# Side-chain choices for a minibinder against a Nocardia recombinase

How does a small protein grip a surface that mixes greasy side chains with positively charged arginines? The former favor burial, while the latter need water or polar partners. The target here is a resolvase/invertase-type recombinase catalytic domain-containing protein from Nocardia.

Target sequence: MSFYHFAPALGYLRADLSGIRQPWDEIRMRHLAPRLGYNLRKTIVFTAATTHRIERLLDQVDRHGAEAVFVPGRHHLDGQLEVLREHVGVVIDLDDELRAGRRPRAPRAERGLSGVWKWITG

Starting minibinder: MTMKEKLAELNREYSALKQKILADQYRKNGVEDPEGLSDEEFAELAEAMDAAFADYERQKRAIEA

The predicted pose of the binder on its target:
């Protein structure tokens, strides 16, 4: 089954937190969003000097009809992850997604079995 | 050279390295944006970026020591 369109989403980051990695953070969001079925419409960039950051992000969510928000890490959200999640429903934390994607799914070996490469099936 | 000046130079070098890594990957794979990379190709790009960042962090710590 294929989808003919992707749900709208926004990226969000604080430039002062991304720092030197900001271009990479933006690339990661653009790569991941379509894999999860989202059209990443734009990335909202604020700094520490930006006032009312989360309120303004919520306004942008409403303005764009976004169904998800992507962030490089939850620390970008001023400790207000749950406020955002209640509003938009889906918040994708890239650092969390990358760690999950890097964890091996291979079965763990147990010492003392007959032992052998049987535990490396998958 | 002051610590501030050394860090500014390191930041410029890292930015240039990131641009080179991106350009090399896009040229190798014939694409102009991250949406065109396969998951395997993106993993290669991510490994290169992680290595570059680790090297940046090592140098930054040496400057700040």
């Amino acid at each position: 089954m294929s989808f003919y369109h992707f749900a709208p989403a926004l990226g969000y980051l604080r430039a002062d937190l991304s720092g030197i990695r900001q271009p990479w953070d933006e690339i990661r969001m653009r790569h991941l969003a379509p894999r999860l079925g989202y059209n990443l419409r734009k990335t909202i960039v604020f700094t520490a000097a930006t006032t009312h950051r989360i309120e303004r992000l919520l306004d942008q969510v409403d303005r764009h009809g976004a169904e998800a928000v992507f962030v490089p890490g939850r620390h970008h959200l001023d400790g207000q992850l749950e406020v955002l999640r209640e509003h938009v429903g889906v918040v994708i934390d890239l650092d969390d997604e990358l760690r999950a994607g890097r964890r091996p799914r291979a079965p763990r070996a147990e010492r003392g079995l007959s032992g052998v490469w049987k535990w490396i099936t998958g | 050279m002051t610590m501030k000046e050394k860090l500014a130079e390191l930041n410029r070098e890292y930015s240039a390295l990131k641009q080179k890594i991106l350009a090399d990957q896009y040229r190798k794979n014939g694409v102009e944006d991250p949406e065109g990379l396969s998951d395997e190709e993106f993993a290669e790009l991510a490994e290169a970026m992680d290595a570059a960042f680790a090297d940046y962090e090592r140098q930054k710590r040496a400057i700040e020591a």

All structures and binding effects below are computed, with none measured. Each mutant makes one swap in the incumbent, the best design so far, and only improvements carry forward.

## 1. P34→I

Problem: Does P34→I improve binding, or is it a liability?

Solution: Neither; it's predicted to be neutral. The starting binder has no reliable placement on the target. The new loop isoleucine rests against target I27 and H31, but that brings no overall advantage.

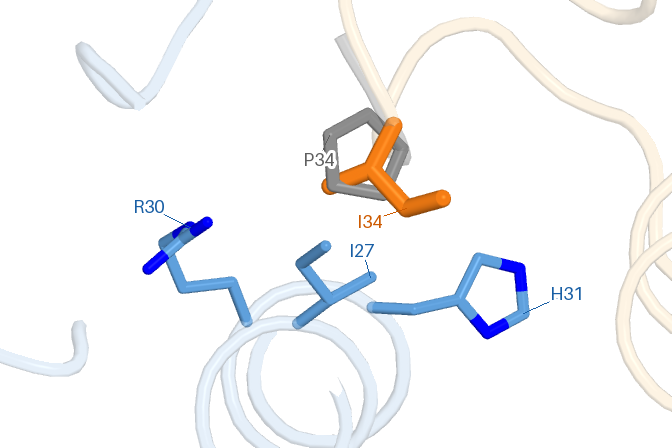
P34→I near target I27, R30 and H31, with the old side chain gray, the new orange and target residues blue. Throughout, dashed lines are the polar contacts of just the one model drawn; the text follows the consensus of the predictions, so the two can differ.

## 2. A46→P

Problem: I only have budget for mutants that improve binding. Does A46→P qualify?

Solution: It doesn't; predicted binding goes down. Neither version docks convincingly, but proline lacks a backbone amide hydrogen and may disrupt the binder's second helix.

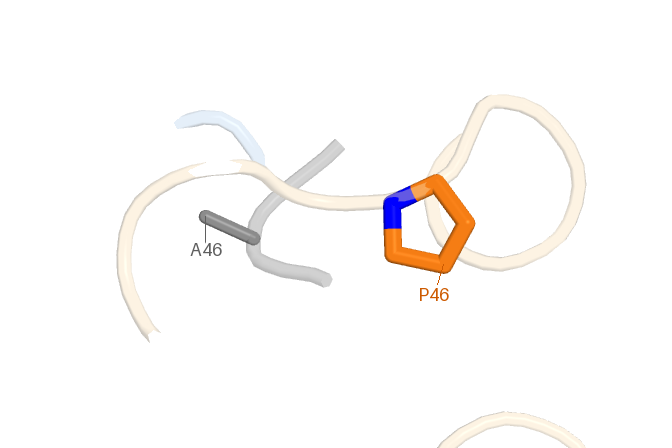
A46→P, with no target residue close enough to draw.

## 3. L37→E

Problem: Would ordering L37→E give me a better binder than I have now?

Solution: No, a worse one is predicted. This loop position trades hydrocarbon for negative charge, and neither version has a dependable interface to explain the decline.

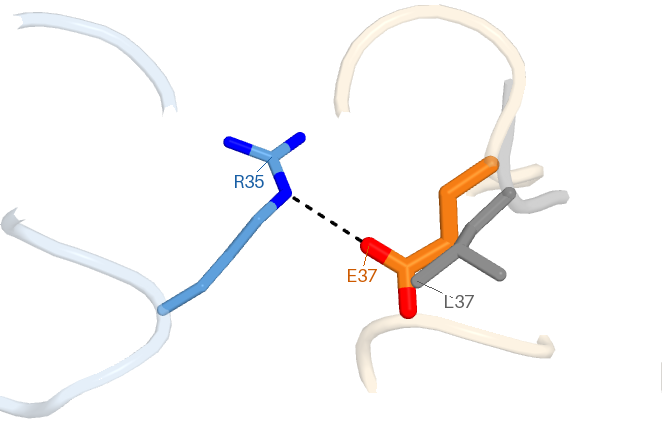
L37→E beside target R35.

## 4. L37→D

Problem: Would you expect L37→D to help this binder engage the target?

Solution: No, it should hinder engagement. Placement remains uncertain, though setbacks with both acids suggest that this loop position prefers an uncharged or greasy side chain.

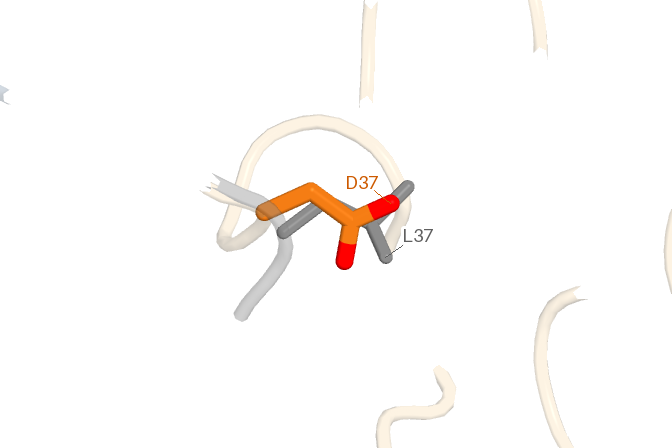
L37→D, with no target residue within drawing range.

## 5. F53→E

Problem: Does F53→E improve binding, or is it a liability?

Solution: Neither; it computes as neutral. An acid replaces a ring on the second helix, and the binder still finds no definite seat.

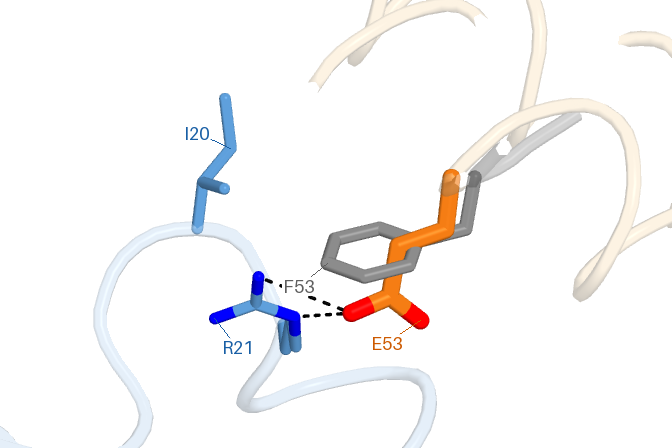
F53→E near target I20 and R21.

## 6. L22→F

Problem: My budget covers only improvements. Does L22→F qualify?

Solution: It qualifies; predicted binding rises sharply, making this mutant the incumbent. With leucine the binder's placement is uncertain, whereas phenylalanine settles the first helix against target W24 and I27. Its broad, flat ring probably covers this hydrophobic patch better.

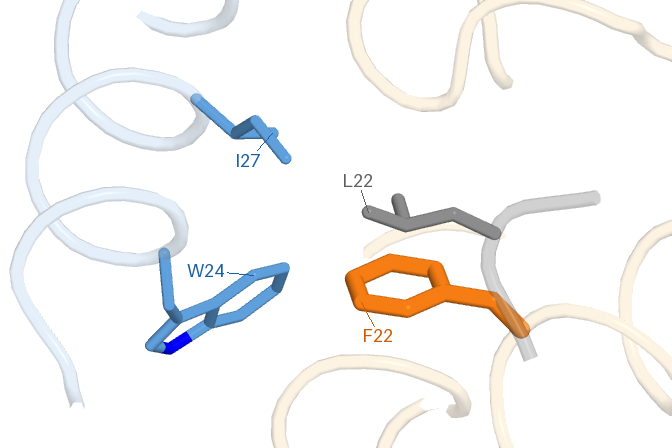
L22→F beside target W24 and I27.

## 7. Y14→F

Problem: Would ordering Y14→F give me a better binder?

Solution: Yes, a better one is predicted, and the swap is kept. Either ring on the first helix meets target I20, but the binder shifts and its F53 gains contact with target W24. Removing the hydroxyl may make the ring easier to bury.

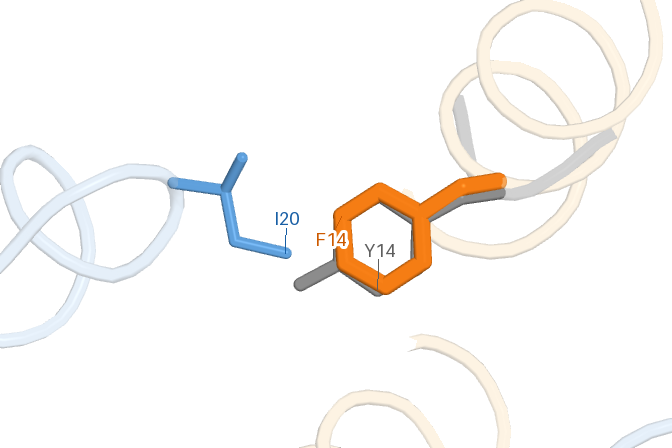
Y14→F beside target I20.

## 8. F42→A

Problem: Would you expect F42→A to help engagement?

Solution: No, it should hinder engagement severely. From the second helix, phenylalanine spans target W24, I27, R28 and H31. With only alanine's methyl group there, the binder no longer docks reliably, suggesting that the ring is an anchor.

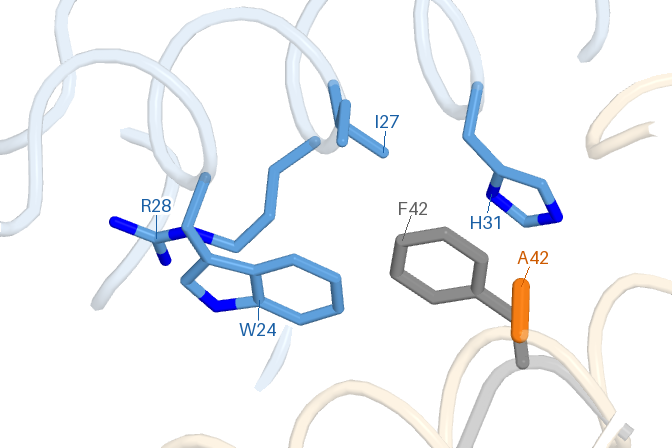
F42→A with target W24, I27, R28 and H31.

## 9. E35→K

Problem: Is E35→K an improvement or a liability?

Solution: It's a large predicted liability. The loop glutamate lies against target R30 and H31, forming a salt bridge with R30 and a backbone hydrogen bond to target R35. Lysine only grazes all three, plausibly repelled by the arginines. The binder moves, and a new contact between its A51 and target W117 doesn't compensate.

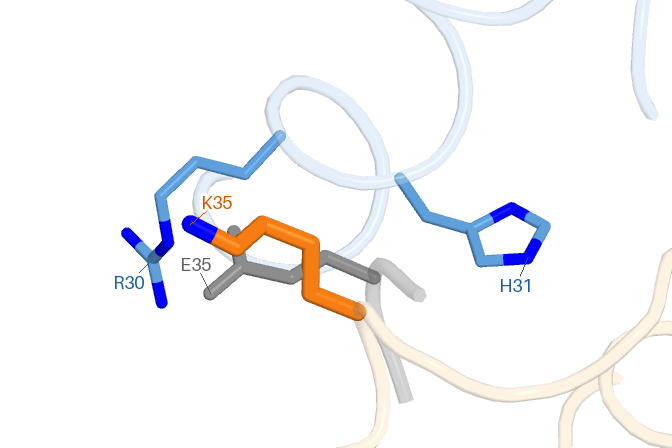
E35→K near target R30 and H31.

## 10. F42→H

Problem: I can only fund stronger binders. Does F42→H qualify?

Solution: It doesn't; predicted binding falls steeply. Histidine retains target R28 and H31 but loses W24 and I27, so a smaller, more polar ring seems insufficient. As the binder shifts, its L37 loses a backbone hydrogen bond to target H31 and its A46 leaves target W24, although its F53 reaches target W119.

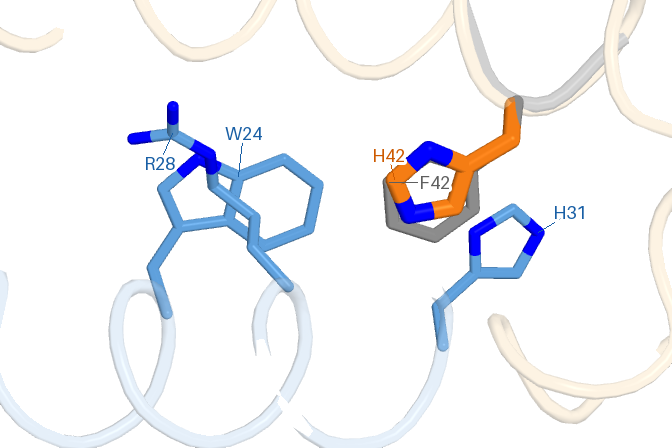
F42→H with target W24, R28 and H31.

## 11. M49→W

Problem: Would ordering M49→W get me a better binder?

Solution: No, it's modelled as worse. Methionine on the second helix touches target W24, and tryptophan adds P23 and I27. The repositioned binder loop also gains contacts, including a salt bridge from D33 to target R30. However, binder F22 loses target W24 and binder F42 loses target I27, so the extra bulk may displace more valuable packing.

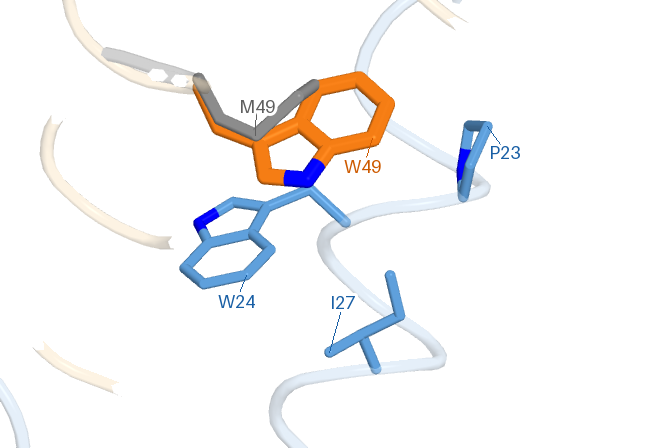
M49→W with target P23, W24 and I27.

## 12. K18→Q

Problem: Would you expect K18→Q to help the binder engage?

Solution: Yes, it should help, and it joins the incumbent. Lysine on the first helix has no lasting target partner. Glutamine rests on target P23 and hydrogen-bonds to the backbone of target I20 and W24, probably helping to locate the helix. In the adjusted pose, binder N11, F22 and P34 gain target I20, P23 and R30 respectively, while binder F53 leaves target I20.

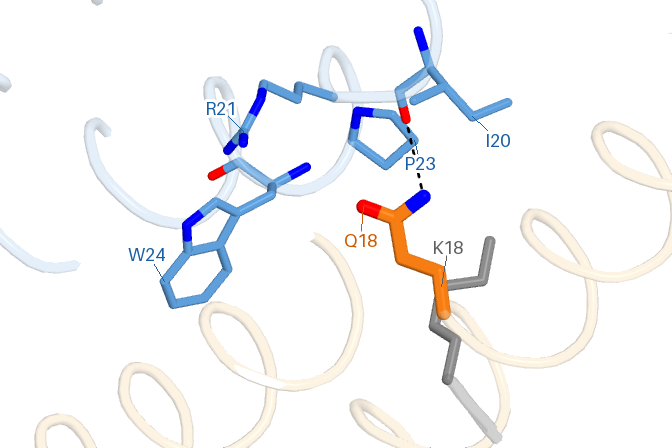
K18→Q with target I20, R21, P23 and W24.

## 13. N11→H

Problem: Does N11→H improve binding, or harm it?

Solution: Neither; the prediction is neutral. Both side chains reach target I20 from the first helix. The pose changes and binder Q18 loses its hydrogen bond to target W24's backbone, with no clear net cost.

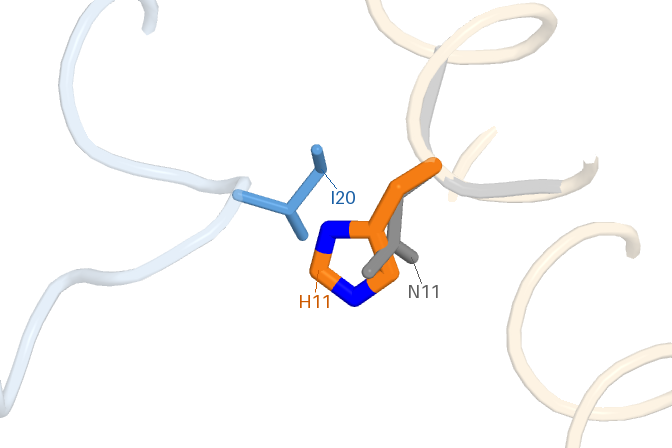
N11→H beside target I20.

## 14. E47→D

Problem: I'm paying only for improved binding. Does E47→D qualify?

Solution: It doesn't; computed binding is flat. Glutamate on the second helix has no stable target contact, and aspartate merely brushes target R103 as the binder shifts.

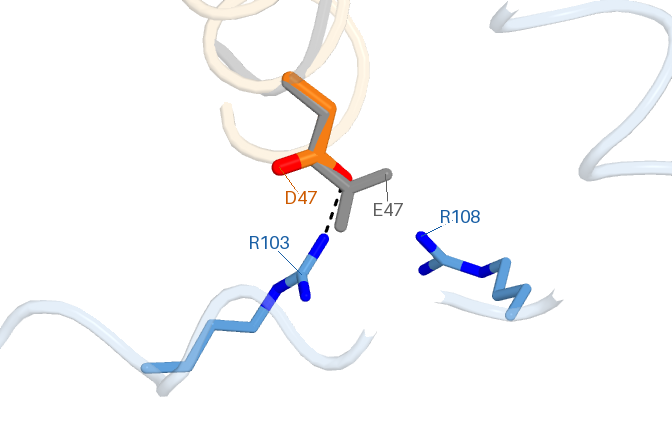
E47→D near target R103 and R108.

## 15. S38→Y

Problem: Would ordering S38→Y give me a better binder than the incumbent?

Solution: No, an equivalent one is predicted. The loop serine skims target H31 and R35. Tyrosine also reaches target A109, E110 and R111, but apparently too lightly to matter.

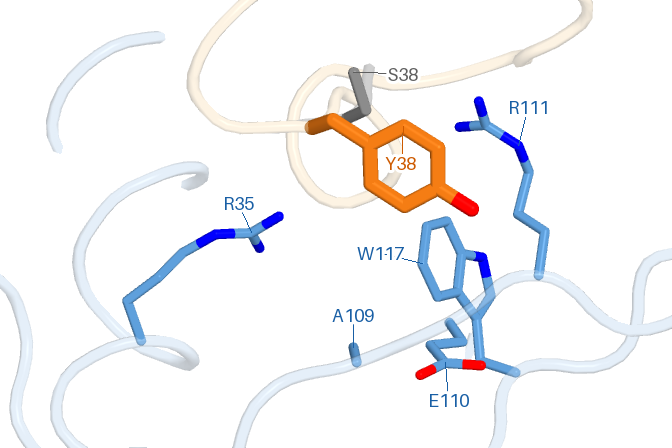
S38→Y with target R35, A109, E110, R111 and W117.

## 16. L45→V

Problem: Should L45→V help the binder engage its target?

Solution: No, it's expected to hinder engagement greatly. Both residues meet target W24 from the second helix, so the contacts don't explain the drop. Valine's shorter reach or weaker preference for helices may contribute.

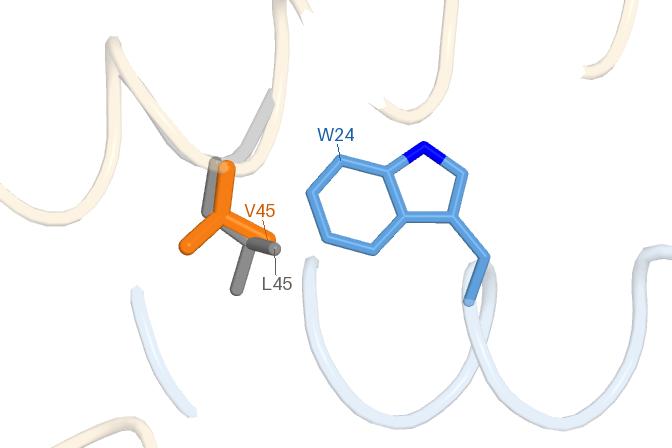
L45→V beside target W24.

## 17. Q19→W

Problem: Does Q19→W improve binding, or is it a liability?

Solution: Neither; it's modelled as neutral. Tryptophan on the first helix turns a glancing touch on target P23 into full contact. Binder Q18 and F22 already meet that proline, perhaps leaving little to gain.

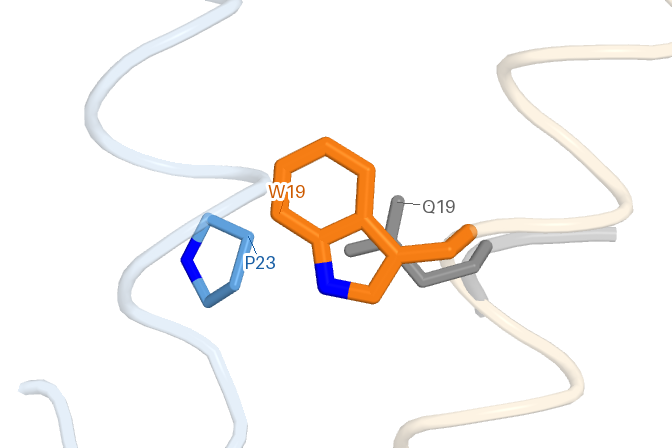
Q19→W beside target P23.

## 18. Q18→R

Problem: With budget only for improvements, does Q18→R qualify?

Solution: It doesn't; predicted binding goes down. Arginine keeps target P23 but loses the hydrogen bonds to the backbone of target I20 and W24. Lysine also trails glutamine here, suggesting that a neutral amide fits better than a long cation. Binder D39 gains packing against target R35, while binder E35 loses its backbone hydrogen bond to that arginine.

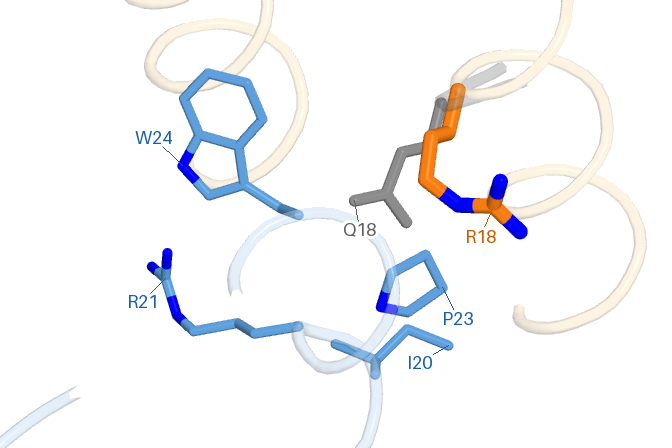
Q18→R with target I20, R21, P23 and W24.

## 19. E47→N

Problem: Would ordering E47→N give me a better binder?

Solution: No, it computes as equivalent. Glutamate holds no target partner, and asparagine only grazes target R105. Together with the aspartate result, this suggests a peripheral position.

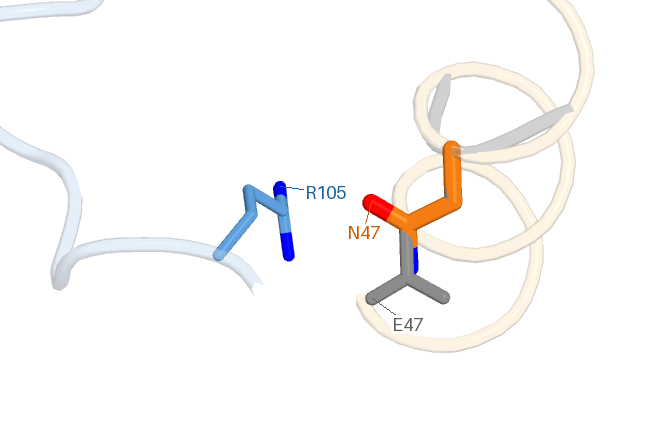
E47→N near target R105.

## What does this target want from a binder?

The best design carries Y14→F + K18→Q + L22→F. It is predicted to bind far better than the start, with a confidently modelled interface.

Final sequence: MTMKEKLAELNREFSALQQKIFADQYRKNGVEDPEGLSDEEFAELAEAMDAAFADYERQKRAIEA

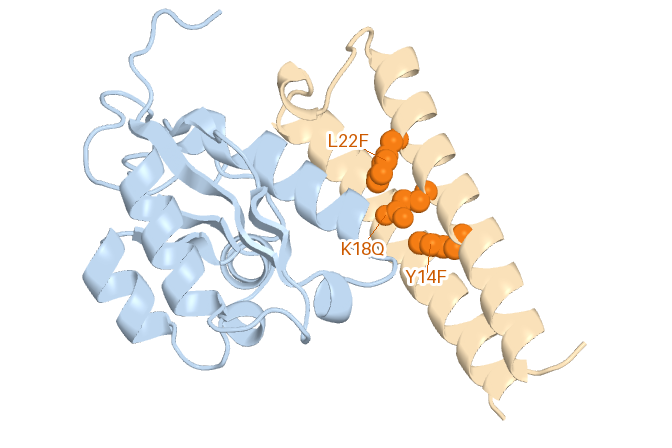
The final complex, with the target pale blue, the binder pale orange and the side chains from Y14→F + K18→Q + L22→F as orange spheres.

The predictions favor a hydrophobic cradle around target W24, built from binder F22, F42, L45, A46, M49 and F53. Phenylalanine is preferred at binder positions 22 and 42, where it also reaches target I27, and at 14, where it joins binder N11 and Y56 against target I20.

They also favor well-placed polar groups. Binder Q18 offers a neutral amide to the target backbone, while the binder's acidic E35 and D39 pair with target R30 and R35 respectively. Binder L37 adds backbone hydrogen bonds to target H31 and R35.

On the binder, the predictions argue against a smaller or more polar residue at 42, valine at 45, tryptophan at 49 and positive charge at 18 or 35. Proline at 46 and acids at 37 also fare worse, though tested only in the starting design. Light extra contacts from positions 38 and 47 bring no predicted benefit.